Q: The target is a histidine phosphatase family protein from Fibrobacter.

Target sequence: MFIPASTFFNSLASDERVFLLVRHGERRHITPEDPDFGAHVGLTERGREQALSLGKCIPAEGDMSFFSSPVGRCMETALNIGLGRGIQNPSIQKMDCLAEYFVQDYDEYTKVLRAGFYEGICEWLKNEAAGKPRGDKEAFAPLAARSEEMLAMMLEKGNSRFNIFATHDAWVVPCLTHFCKMQFSPKRWMNYLTGMAVVTDAQKNVKRIVPVTGLDTGWLSF

Starting minibinder: MTKEELEEKMREIYAEIHGMTKEEKKEFAKENKERLDEIYDGFKKHPKKDKTLRILFFLLMELLHH

A: Every structure and effect on binding here is a prediction, with no measurement behind it.

Q: With that binder as the reference, does R11->Y + F58->S weaken or strengthen binding?

A: It greatly weakens predicted binding. In the reference, binder R11 rests against target F37, and binder F58 nestles among target F117, H168 and W171. The mutant cannot be placed reliably. Losing the F58 ring is a plausible cause, but neither change is tested alone.

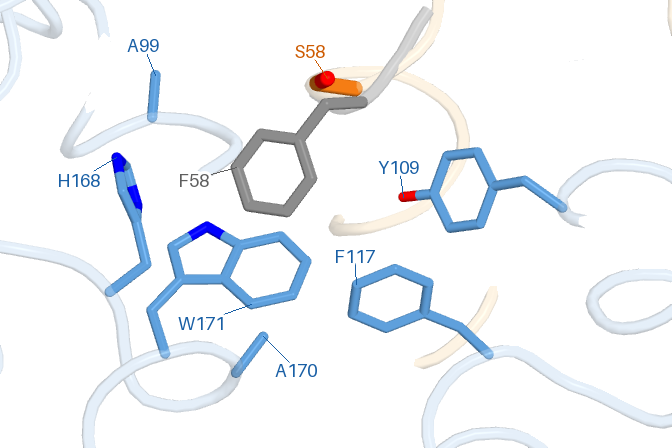
Binder F58->S, overlaid on the reference pose near target F117, H168 and W171, with the old side chain gray, the new one orange and target residues blue. These views use one predicted model apiece and draw its polar contacts as dashes; the description keeps to bonds found in a majority of the models.

Q: Is E62->S expected to enhance or reduce affinity?

A: It is expected to reduce it. E62, in the binder's third helix, forms a salt bridge with target R73, though it also lies near the negative target D169. The mutant's pose is uncertain, but serine may be too short to reach this surface.

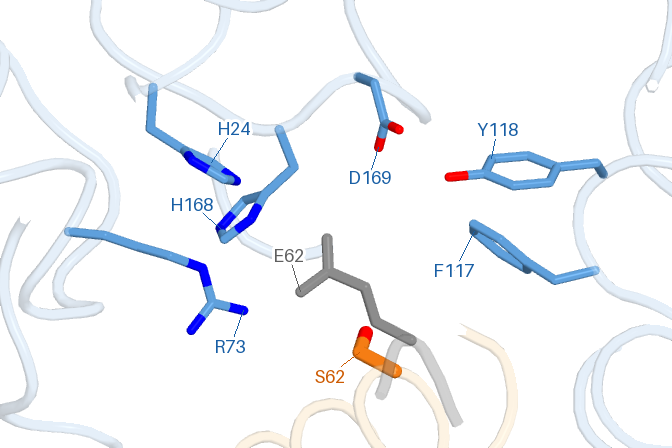
Binder E62->S near target R73, F117 and D169.

Q: How does D41->E rate: helpful, harmful or neutral?

A: Harmful, by prediction. D41, in the binder's second helix, pairs with target R114. Glutamate keeps the charge, so its extra length may fit poorly, though there is no dependable pose to confirm that.

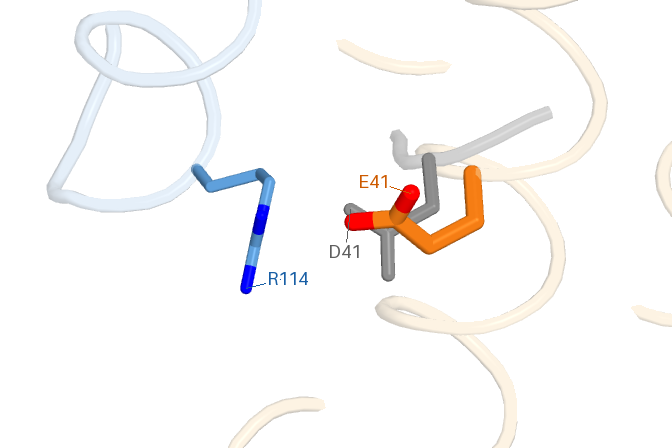
Binder D41->E beside target R114.

Q: Could Y14->V cost the binder some of its grip?

A: Yes, the modelled grip loosens. Y14, in the binder's first helix, lies against target loop residues I30, P32 and F37 and hydrogen-bonds to the backbone of target T31 and D34. Where the mutant sits is unclear, but a small valine probably cannot cover the loop as a ring does.

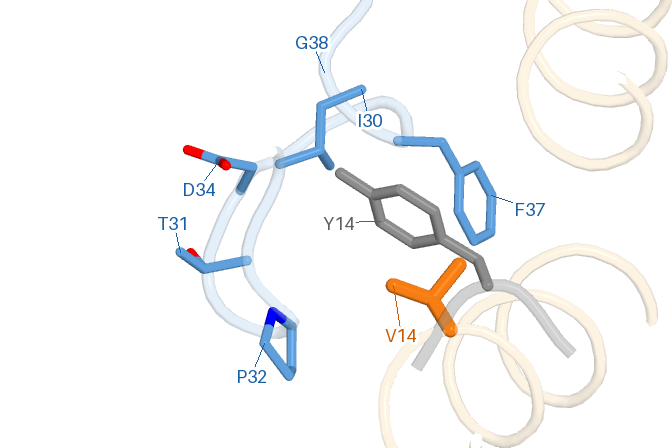
Binder Y14->V by target I30, P32 and F37.

Q: Does Y14->R weaken or strengthen binding?

A: It sharply weakens predicted binding, again leaving no trustworthy pose. Arginine has the reach that valine lacks, so length alone seems insufficient. A flexible, charged side chain is probably a poor match for this largely nonpolar patch. The starting design remains the reference.

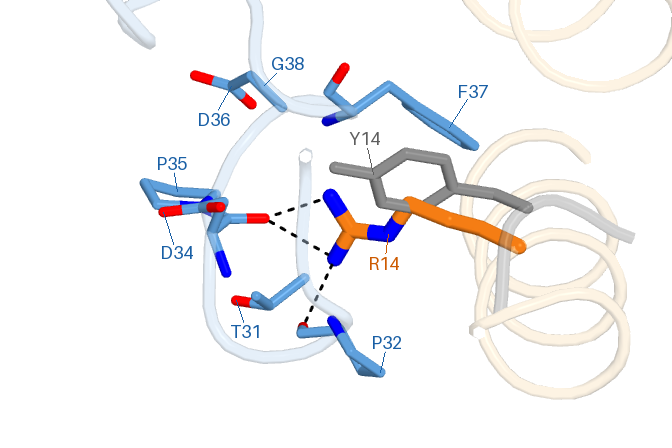
Binder Y14->R by target T31, P32, D34 and F37.

Q: Should L60->F be affinity-enhancing or affinity-reducing?

A: It is expected to be strongly enhancing, and this mutant becomes the reference. L60, in the binder's third helix, has no consistent contact with the target, whereas phenylalanine reaches target F37. Ring against ring is a likely reason for the gain. Other contacts shift too: binder F58 picks up target Y106 and Y109, while binder F43 leaves target T110.

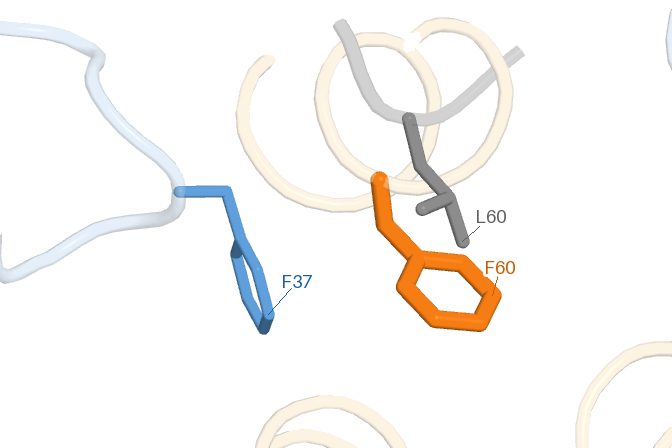
Binder L60->F beside target F37.

Q: Would you say Y14->F helps, hurts or is neutral?

A: It helps in the prediction and is carried forward. Removing the hydroxyl gives up hydrogen bonds to the backbone of target I30 and T31, but the ring still covers target I30, T31, P32 and F37. Together with valine and arginine, this suggests that the ring is what matters. The contacts do not show why phenylalanine beats tyrosine.

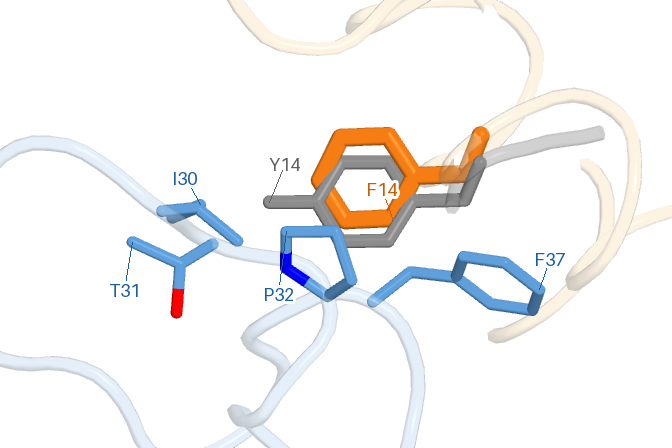
Binder Y14->F against target I30, T31, P32 and F37.

Q: Could E7->L + H66->S loosen the binder's hold?

A: No, the predicted hold tightens, and both changes join the reference. Binder position 7, in the first helix, only grazes target F37 before and after. At the binder's tail, H66 touches target F117, and serine touches target Y118 as well. Elsewhere, binder R11 gains a hydrogen bond to the backbone of target P35 and binder K22 pairs with target E119, while binder E62 loses its bridge to target R73. Neither change can be credited alone.

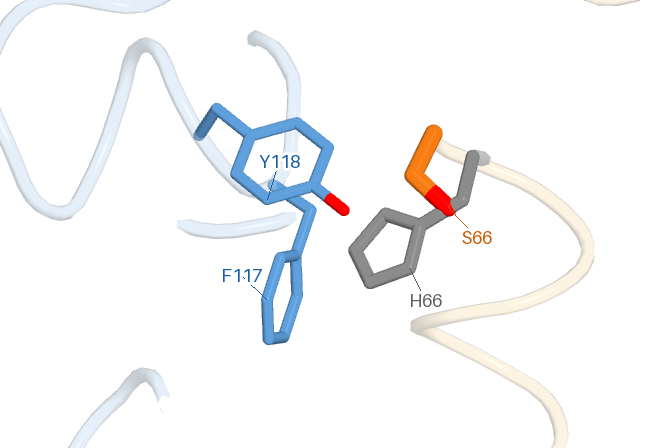
Binder H66->S beside target F117 and Y118.

Q: Is binding weaker or stronger with L59->K?

A: Much weaker, as computed, so leucine stays. L59, in the binder's third helix, sits against target A39. Lysine instead meets target F37 and V71 and brings its positive charge near target R73. Repulsion, along with putting a charge in nonpolar surroundings, probably explains the loss.

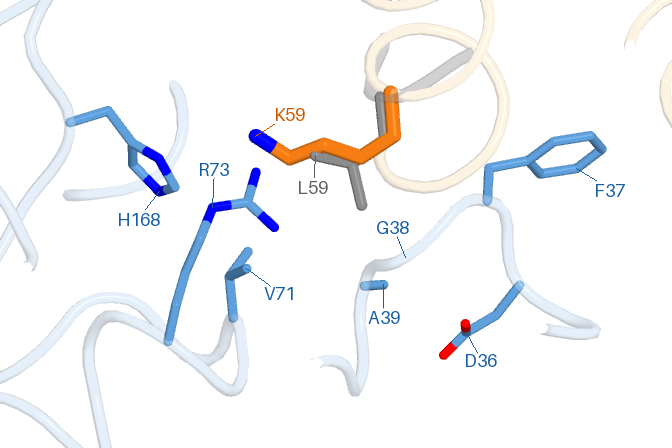
Binder L59->K among target F37, A39, V71 and R73.

Q: Is K44->R + K48->E expected to raise or lower affinity?

A: It is expected to do neither, so the reference stands. Binder K44, in the second helix, touches target D107, and arginine makes that a salt bridge. Binder K48, in the following loop, contacts target Y106 and pairs with target D107, while glutamate lets go of both. The gain and loss may cancel.

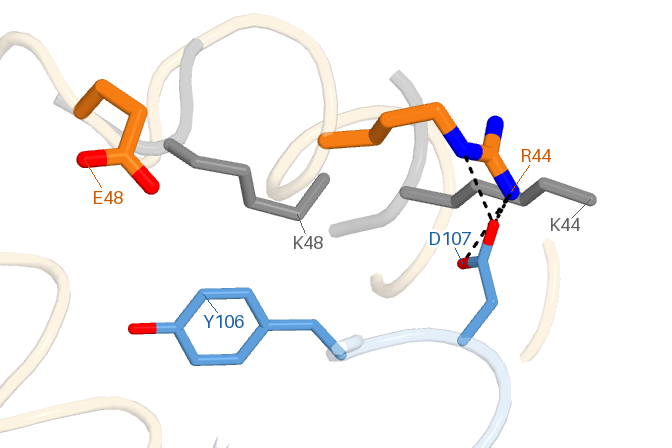
Binder K44->R + K48->E near target Y106 and D107.

Q: Rate R11->K: does it help, hurt or make no difference?

A: It makes no real predicted difference, and arginine is kept. Lysine still leans on target F37 but loses the hydrogen bond to the backbone of target P35. That bond may matter little, or the return of the bridge between binder E62 and target R73 may compensate.

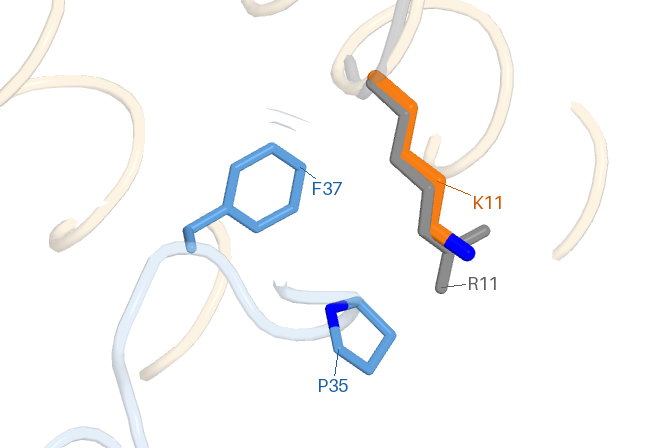
Binder R11->K near target P35 and F37.

Q: Might F60->W cost some grip?

A: No, the modelled grip stays about the same, and phenylalanine remains. Either ring meets target F37, so the site appears to accept a larger aromatic without rewarding it.

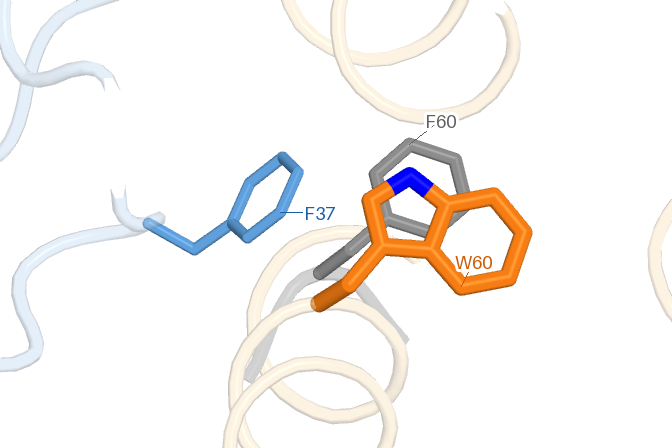
Binder F60->W beside target F37.

Q: Does H65->L strengthen or weaken binding?

A: Neither; predicted binding is steady, and the change is not kept. H65, at the end of the binder's third helix, touches target L113, R114 and G116, and leucine trades target R114 for F117. Both hydrogen-bond to target F117 from backbone to backbone, which may explain the tolerance.

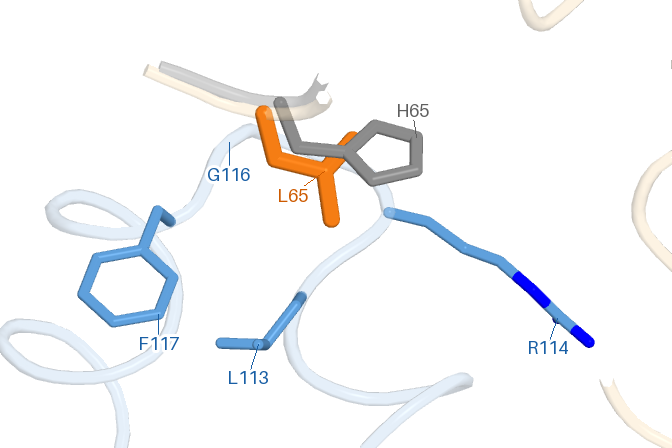
Binder H65->L among target L113, R114, G116 and F117.

Q: Is H18->F + G19->N likely to enhance or reduce affinity?

A: It is expected to enhance it, and both changes enter the reference. At the end of the binder's first helix, phenylalanine lies against target T31 and P32, as histidine does. In the adjoining binder loop, G19 has no lasting contact, whereas asparagine hydrogen-bonds to target H29. The less polar ring, the new bond or both could be responsible.

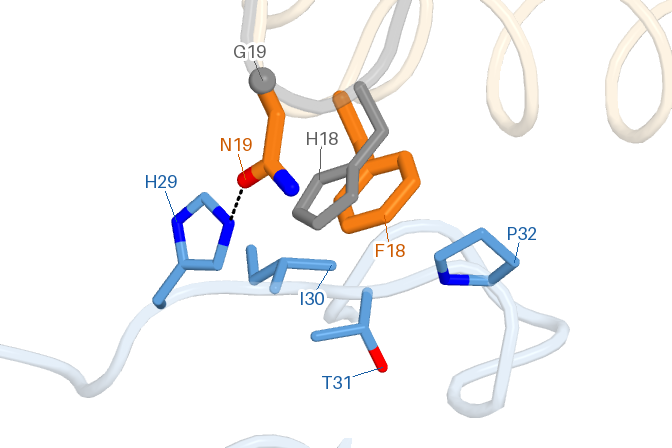
Binder H18->F + G19->N along target H29, I30, T31 and P32.

Q: And E62->R: helpful, harmful or neutral?

A: Neutral in the prediction, so glutamate stays. Both side chains touch target F117. Arginine turns the likely repulsion from target D169 into a salt bridge but approaches the positive target R23. Since serine fares worse, albeit in an earlier reference, length may count for more than charge at this mixed site.

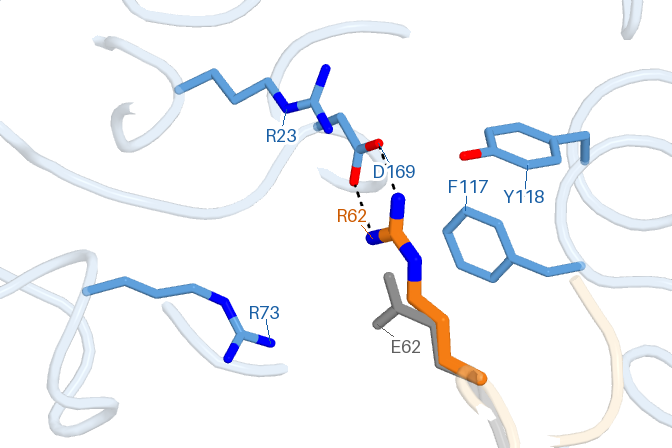
Binder E62->R among target R23, R73, F117 and D169.

Q: Which design comes out best overall?

A: The one carrying E7->L + Y14->F + H18->F + G19->N + L60->F + H66->S. It has a confidently modelled interface and is predicted to bind far better than the start.

Its sequence: MTKEELLEKMREIFAEIFNMTKEEKKEFAKENKERLDEIYDGFKKHPKKDKTLRILFFLFMELLHS

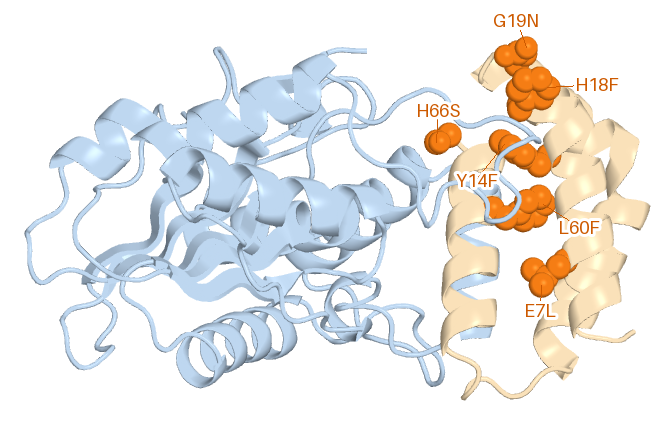
The final complex, with the target pale blue, the binder pale orange and side chains that differ from the start as orange spheres.

Q: What does this target want from a binder?

A: The predictions chiefly favor aromatic rings against the target loop from I30 to F37: phenylalanine at binder position 14, and phenylalanine or tryptophan at 60. Binder F18 with N19 is favored as a pair, as is L7 with S66.

Binder F57, F58 and M61 offer large nonpolar side chains to the target helix bearing Y106, Y109, T110 and L113, though none is tested alone. Around them, binder K22, D37, K48, K51 and R54 form salt bridges with target E119, R114, D107, D96 and E100, respectively. Binder position 59 does better with leucine than lysine, 62 seems to want a long side chain of either charge, and 11 and 65 allow some variation.

The predictions argue against giving up the ring at binder position 14, putting a positive charge at 59, shortening 62 to serine, lengthening D41 to glutamate, or combining tyrosine at 11 with serine at 58.